# Minibinder design against a bacterial HD-GYP domain protein

The target is a bacterial HD-GYP domain-containing protein. Its site spans helices and loops, with a hydrophobic patch bordered by polar and charged residues.

Target sequence: MLSTPRAGSRFDEKLLELSSQIDAFEQYSHAHGLQVAGIADSIAAKLHISENDRFVLQQAALLHDIGEMAMNREYISAARELSDGERFDLHRHTVIGEQDAAKRGLGKGVQLLIRWHHEWWNGGGYPDALAGDEIPLTARILRVADAYASMTSDRPFRAAVSEDAARQHLSSLAAIEFDPAVVRAFLADS

Starting minibinder, 63 residues: GRREAIEWYIRDMENAAYRYKLVVEFLNNSETSTPEDVERFGRRYEERKVRIYLEYLRRLREA

Computed backbone of the complex, before any changes:
């Protein structure tokens, strides 16, 4: 059963509505932002992140792709693979999302986690090409949570993969896309 | 040419400084981060500046 954060105790309804609008824009058939928030929070708890920093992480998880909705490019919702030019253009959703979060009065931590949610452990990500421990830990957590939730969800251009296949994929890209310690925390059974 | 290498160097140095500023802002707003995190990011920033300078020299050589 998929864990979700306790929305009624911490999130206002406007934040949840915005997350739902982003999910609909990306054509998820479920509450994808909440799923990412729940996974990210579970990992953060295992890594002893403070309650306040966990709340910042959950807000960023709910809104991580707000920049895609703000960009509103026709190709984002298309049921086809993106061209190389479109992929490059799409990188901007991180900075645009950071800016949109700022305009909405969201905290600086939330803004920067949105900015960095596509940074890769090996430095191959964007927009800043941060590498390794240059990437704040909660951004490294968000990267793993988003990747897993995305792979295990149906998309207009790709069917969901099994949980076992997604877990194997995360393991295979540890030290490349993902922080190995975060992957280990995610994959650890009780 | 040389002008293009100089312009690249200035731009990349400014970008590196901006990124470092953002990381420091994040760490200052985090309850979990430590003074060791701040020092580590400062060392990474100095290392990145050195890498930018070496690439600049490479571009000058090929200009």
């Amino acid at each position: 059963m998929l864990s979700t954060p306790r929305a009624g105790s911490r999130f206002d309804e406007k934040l949840l509505e915005l997350s739902s609008q982003i999910d609909a824009f990306e054509q998820y058939s479920h509450a994808h932002g909440l799923q990412v928030a729940g996974i990210a929070d579970s990992i953060a708890a295992k890594l002893h992140i403070s309650e306040n920093d966990r709340f910042v992480l959950q807000q960023a998880a709910l809104l991580h792709d707000i920049g895609e909705m703000a960009m509103n490019r026709e190709y984002i919702s298309a049921a086809r693979e993106l061209s190389d030019g479109e992929r490059f253009d799409l990188h901007r959703h991180t900075v645009i999302g950071e800016q949109d979060a700022a305009k909405r009065g969201l905290g600086k931590g939330v803004q920067l986690l949105i900015r960095w949610h596509h940074e890769w452990w090996n430095g191959g990500g964007y927009p800043d090409a941060l590498a390794g421990d240059e990437i704040p830990l909660t951004a490294r957590i968000l990267r793993v949570a988003d990747a897993y939730a995305s792979m295990t969800s149906d998309r207009p251009f790709r069917a969901a993969v099994s949980e076992d296949a997604a877990r194997q994929h995360l393991s295979s890209l540890a030290a490349i896309e993902f922080d190995p310690a975060v992957v280990r925390a995610f994959l650890a059974d009780s | 040419g040389r002008r293009e290498a100089i312009e690249w160097y200035i731009r990349d140095m400014e970008n590196a400084a901006y990124r470092y500023k953002l990381v420091v802002e994040f760490l200052n707003n985090s309850e979990t981060s430590t003074p060791e995190d701040v020092e580590r990011f400062g060392r990474r920033y100095e290392e990145r500046k050195v890498r930018i300078y070496l690439e600049y020299l490479r571009r000058l050589r090929e200009a």

The binder's first helix lies across target Leu112 and Trp116, its loop meets target Ser50 and Asp53, and its second helix faces target Asp133 and Glu134. Each round alters the parent, the best design so far. All structures and binding effects here are computed, not measured.

## Round 1: L22W/E25D

The binder with L22W/E25D is predicted to underperform the parent badly. In the parent, Leu22 rests against target Leu112, Arg115 and Trp116, while Glu25 forms a salt bridge with target Lys108. The variant cannot be placed reliably. Tryptophan may be too bulky or aspartate too short, but the effects are not separable.

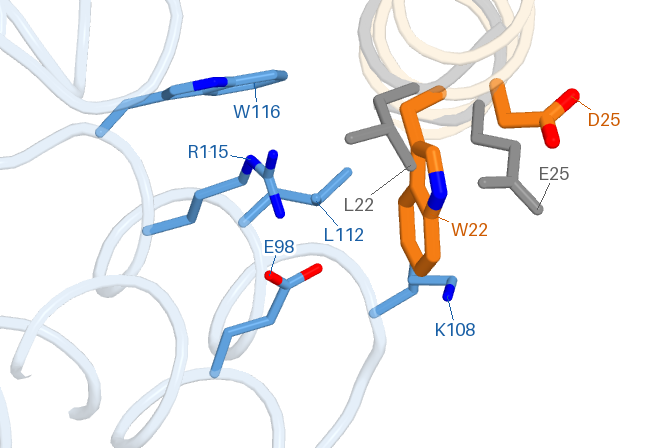
L22W/E25D overlaid on the parent's pose near target Lys108, Leu112 and Trp116, with old side chains gray, new ones orange and target residues blue. Each close-up shows one of several predicted models, with close polar atoms joined by dashes; the text counts only contacts that most of the models share.

## Round 2: R40E

Predicted binding after R40E remains comparable, and the parent stays. Binder Arg40 pairs with target Asp133 but also sits near target Arg140, whereas Glu40 makes no lasting contact. Losing an attraction and a repulsion together may roughly cancel.

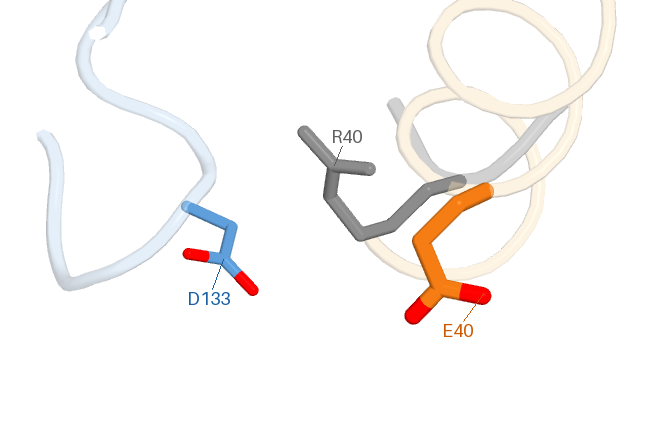
R40E beside target Asp133.

## Round 3: R19A

R19A makes predicted binding much stronger and is carried forward. Arg19, on the binder's first helix, hydrogen-bonds to the backbone of target Asp128; alanine gives up that bond but still touches the residue. The close approach of binder Arg40 to target Arg140 also disappears. Fitting a long, charged side chain here may cost more than its hydrogen bond returns.

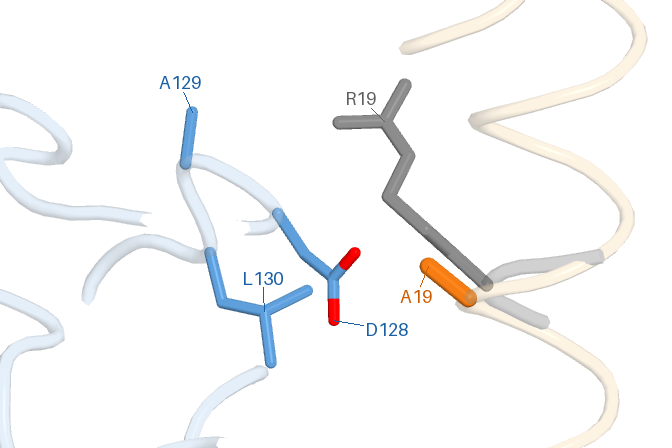
R19A with target Asp128, Ala129 and Leu130.

## Round 4: N29L

Following N29L, the modelled complex shows improved binding, and this variant becomes the parent. Asn29, at the end of the binder's first helix, has no steady partner. Leucine lies against target Lys108, probably using the hydrocarbon part of the lysine. The gain comes despite binder Thr32 losing contact with target Ile49.

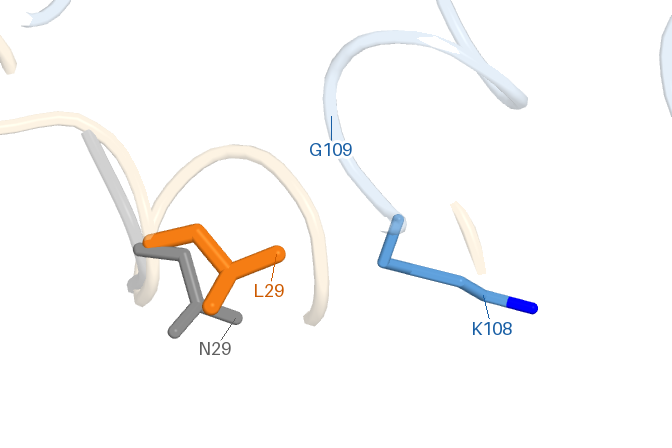
N29L with target Lys108 and Gly109.

## Round 5: L22F/T32N

For the L22F/T32N variant, we'd expect binding to be far weaker than the parent's. Thr32, in the binder's loop, hydrogen-bonds to target Asp53 and the backbone of target Ser50. Replacing it while enlarging binder Leu22 leaves no dependable bound structure, so this round cannot apportion the loss.

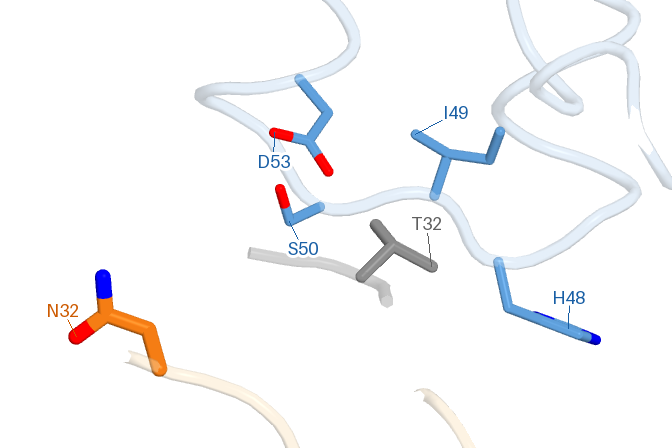
T32N overlaid on the parent's pose near target Ile49, Ser50 and Asp53.

## Round 6: A19G

The binder with A19G falls far short of the parent in predicted binding. Glycine loses the contact with target Asp128, and binder Glu31 loses its hydrogen bond to target Ser50. Alanine's methyl group probably provides both a close fit and helix stability.

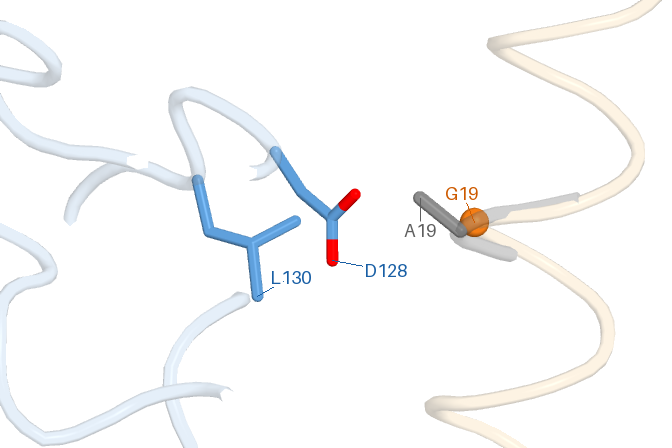
A19G with target Asp128 and Leu130.

## Round 7: A19N

Computed binding deteriorates after A19N. Asparagine touches target Asp128 and also reaches target Leu130, but binder Val23 loses its own contact with that leucine. A polar amide seems a poor substitute for valine against this hydrophobic side chain.

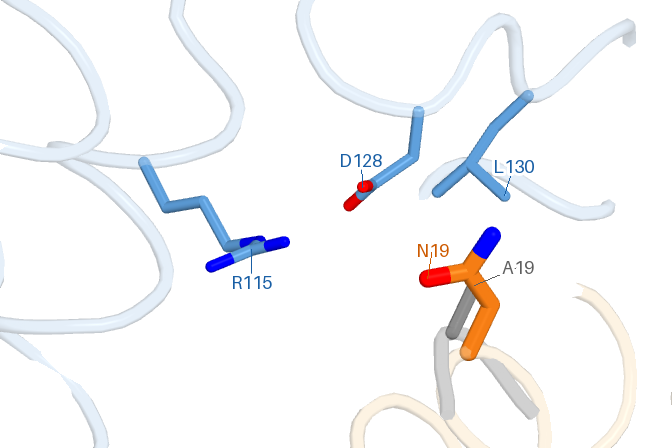
A19N with target Arg115, Asp128 and Leu130.

## Round 8: L22Q/T32K

L22Q/T32K makes modelled binding much weaker. Binder Gln22 keeps target Leu112 and Trp116 and hydrogen-bonds to target Lys108, but leaves target Arg115. Binder Lys32 finds no steady partner, and its neighbours Ser30 and Glu31 release target Asp53. New contacts from binder Tyr18 and Phe41 do not compensate, and either change could contribute to the loss.

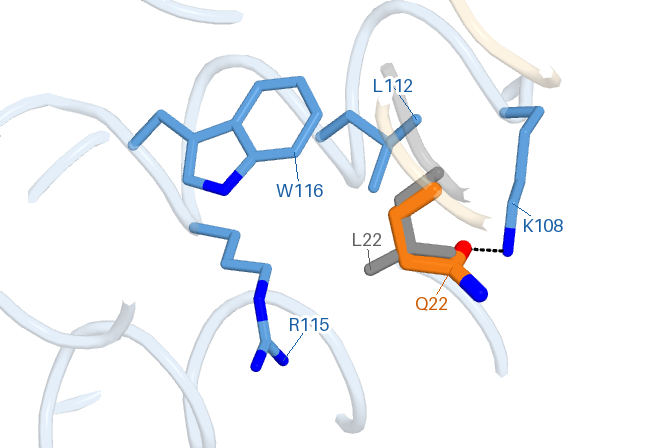
L22Q with target Lys108, Leu112, Arg115 and Trp116.

## Round 9: F26I

Following F26I, the complex shows severely impaired binding in the prediction. Binder Phe26 sits among target Gly109, Leu112, Leu113, Trp116 and Pro136. The variant's position is uncertain, but a shorter, branched isoleucine plausibly cannot fill the space that the flat ring occupies.

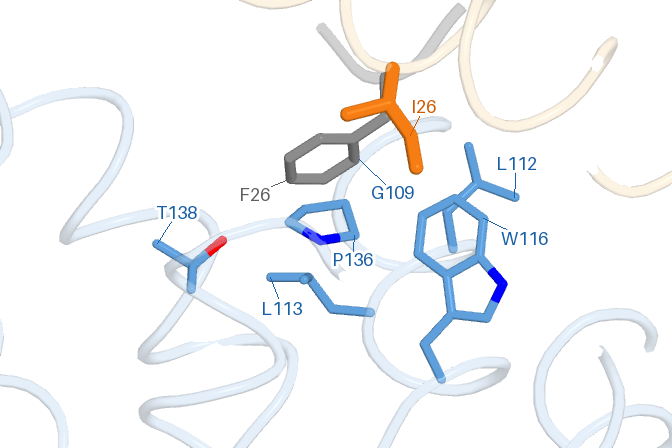
F26I overlaid on the parent's pose among target Leu112, Leu113, Trp116 and Pro136.

## Round 10: T32K

For T32K alone, we'd expect much weaker binding than the parent's. Lysine hydrogen-bonds to the backbone of target His48 and touches target Ser50, but threonine's bonds to target Ser50 and Asp53 are gone. Binder Glu31 also loses its bond to that serine. The loop appears to need a short hydroxyl side chain here, and this change could account for much of the loss in round 8.

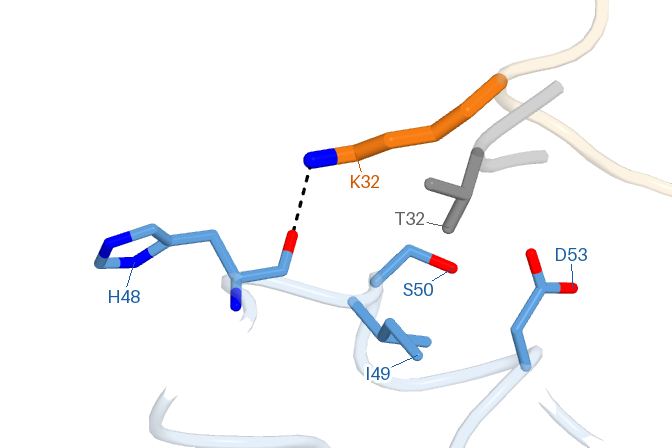
T32K with target His48, Ser50 and Asp53.

## Round 11: S30K/R48D

The binder with S30K/R48D is predicted to trail the parent by a wide margin. In the parent, Ser30 hydrogen-bonds to target Asp53, while Arg48 pairs with target Glu134 and bonds to the target backbone at Asp128 and Ala129. No trustworthy pose emerges for the variant. Aspartate may be repelled by that acidic stretch, and lysine may crowd the binder's loop.

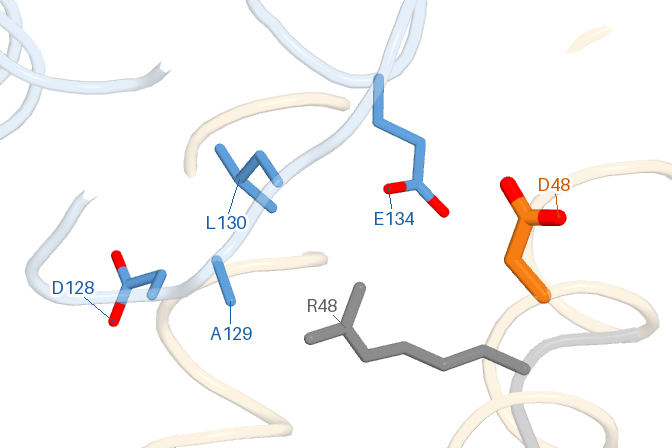
R48D overlaid on the parent's pose near target Asp128, Ala129 and Glu134.

## Round 12: L22F

Predicted binding deteriorates sharply after L22F alone. Phenylalanine still meets target Leu112 and Trp116 but loses target Arg115, and binder Glu31 no longer bonds to target Ser50. The rigid ring may shift how the binder sits, suggesting that shape matters here as well as hydrophobicity.

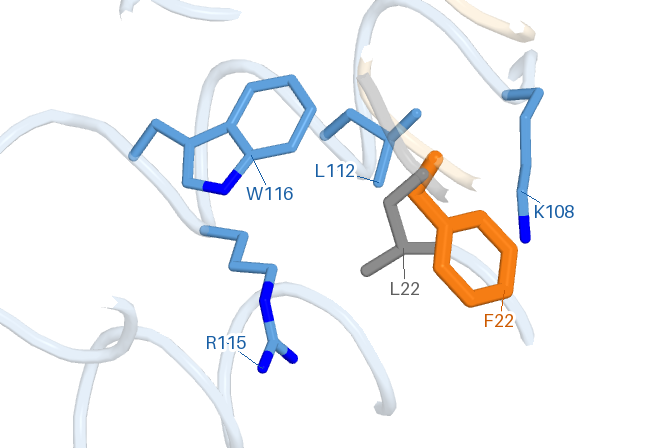
L22F with target Leu112, Arg115 and Trp116.

## Round 13: L22R

L22R makes computed binding weaker. Arginine retains leucine's partners and adds a salt bridge to target Glu98, but brings its positive charge close to target Arg115. Its flexible chain may mimic leucine better than a ring does, with repulsion and the cost of burying charge outweighing the new bridge.

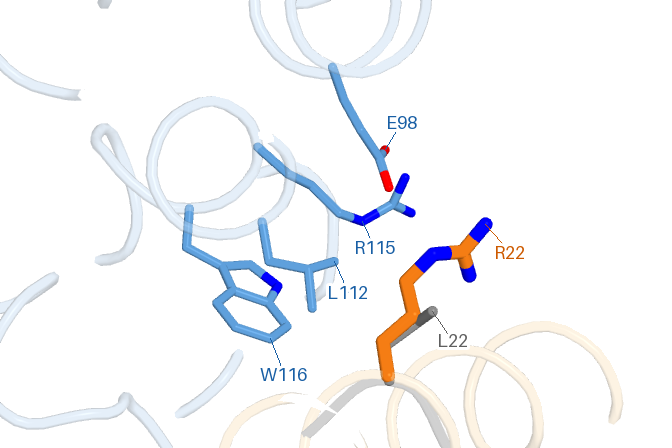
L22R with target Glu98, Leu112, Arg115 and Trp116.

## Round 14: F26W/E31Q

Following F26W/E31Q, the modelled complex shows impaired binding. Binder Trp26 touches the same residues as phenylalanine, but binder Gln31 loses glutamate's contacts with target Ser50, Asn52 and Asp53. Binder Ser30 and Thr32 also lose hydrogen bonds, and gains elsewhere, including a salt bridge from binder Glu25 to target Lys108, fall short. Either the larger ring or the glutamine could be unseating the loop.

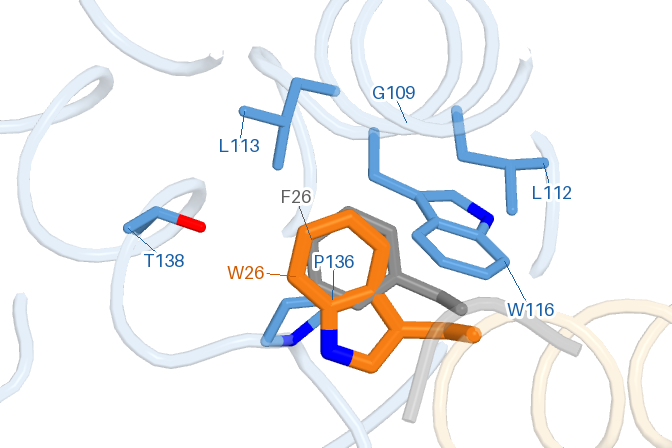
F26W among target Leu112, Leu113, Trp116 and Pro136.

## Round 15: E25Q

For the E25Q variant, we'd expect binding on par with the parent's, and the change is not kept. In this parent, Glu25 rests against target Lys108 without a salt bridge, and glutamine only grazes it. The negative charge seems to contribute little.

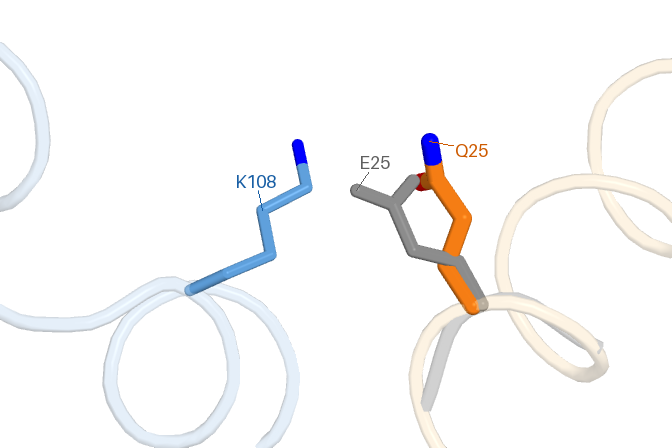
E25Q beside target Lys108.

## Round 16: F26S/R40E

The binder with F26S/R40E is expected to underperform the parent greatly, and its placement is unresolved. The changes remove the ring that fills the hydrophobic patch and the arginine that pairs with target Asp133. Serine is the likelier cause, since R40E alone is about neutral, though on an earlier parent.

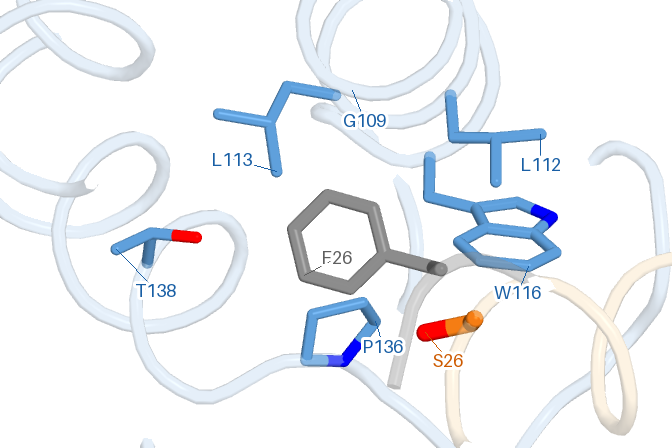
F26S with target Leu112, Leu113, Trp116 and Pro136.

## Round 17: F41V/R44L

Predicted binding improves after F41V/R44L, and both changes are carried forward. On the binder's second helix, Phe41 touches target Glu134, whereas Val41 only brushes target Asp133. Binder Leu44 lies against both acidic residues, giving up arginine's salt bridge to target Asp133 and its bond to the backbone of target Ala131. These contacts do not explain the gain, and neither change is tested alone.

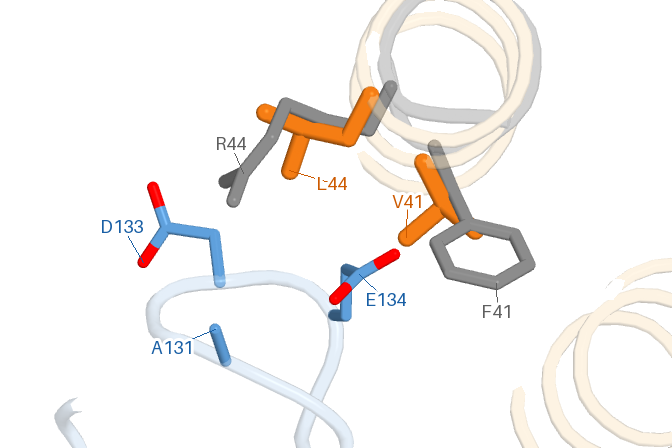
F41V/R44L with target Ala131, Asp133 and Glu134.

## Round 18: R48M

R48M makes predicted binding far weaker, so the parent stands. Methionine cannot reproduce the salt bridge from binder Arg48 to target Glu134, or its hydrogen bonds to the target backbone at Asp128 and Ala129. The variant has no reliable bound model, but the result suggests that these polar contacts anchor the second helix.

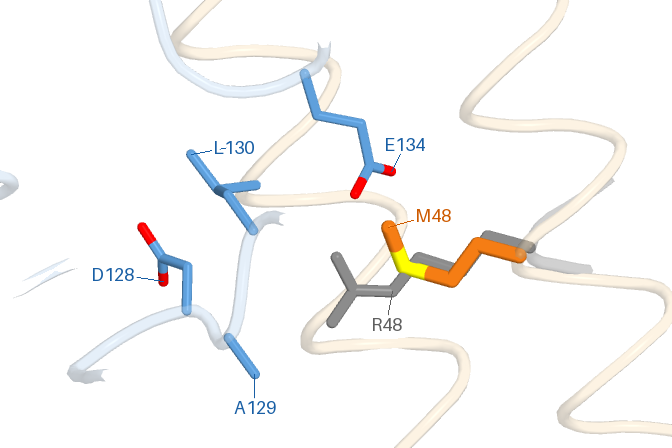
R48M overlaid on the parent's pose near target Asp128, Ala129 and Glu134.

## The design with R19A/N29L/F41V/R44L

The best design overall carries R19A/N29L/F41V/R44L. Its predicted binding is far stronger than the starting design's, and its interface is modelled with confidence.

Final sequence: GRREAIEWYIRDMENAAYAYKLVVEFLNLSETSTPEDVERVGRLYEERKVRIYLEYLRRLREA

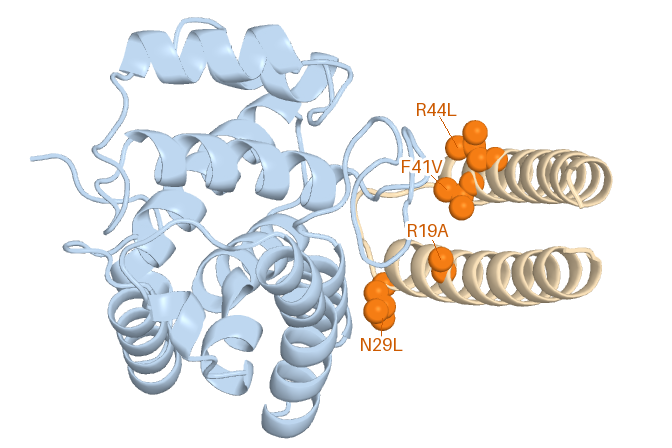
The whole final complex, with the target pale blue, the binder pale orange and the side chains that differ from the start as orange spheres.

## What this target wants from a binder

The predictions favor a closely fitted hydrophobic centre, with binder Leu22 and Phe26 against target Leu112 and Trp116. On the same binder helix, they prefer alanine at 19 to arginine, asparagine or glycine, and leucine at 29 beside target Lys108.

Polar anchors flank that centre. Binder Thr32, accompanied by Ser30 and Glu31, hydrogen-bonds around target Ser50 and Asp53, while binder Arg48 holds target Glu134 and the nearby backbone. Binder Val41 and Leu44 are favored as a pair, and binder positions 25 and 40 each tolerate a change of charge.

In the binder, the predictions argue against aromatic or positive side chains at 22, smaller residues at 26, lysine at 32 and loss of arginine at 48. An added salt bridge or hydrogen bond does not by itself signal stronger predicted binding, especially when the loop loses its own bonds in exchange.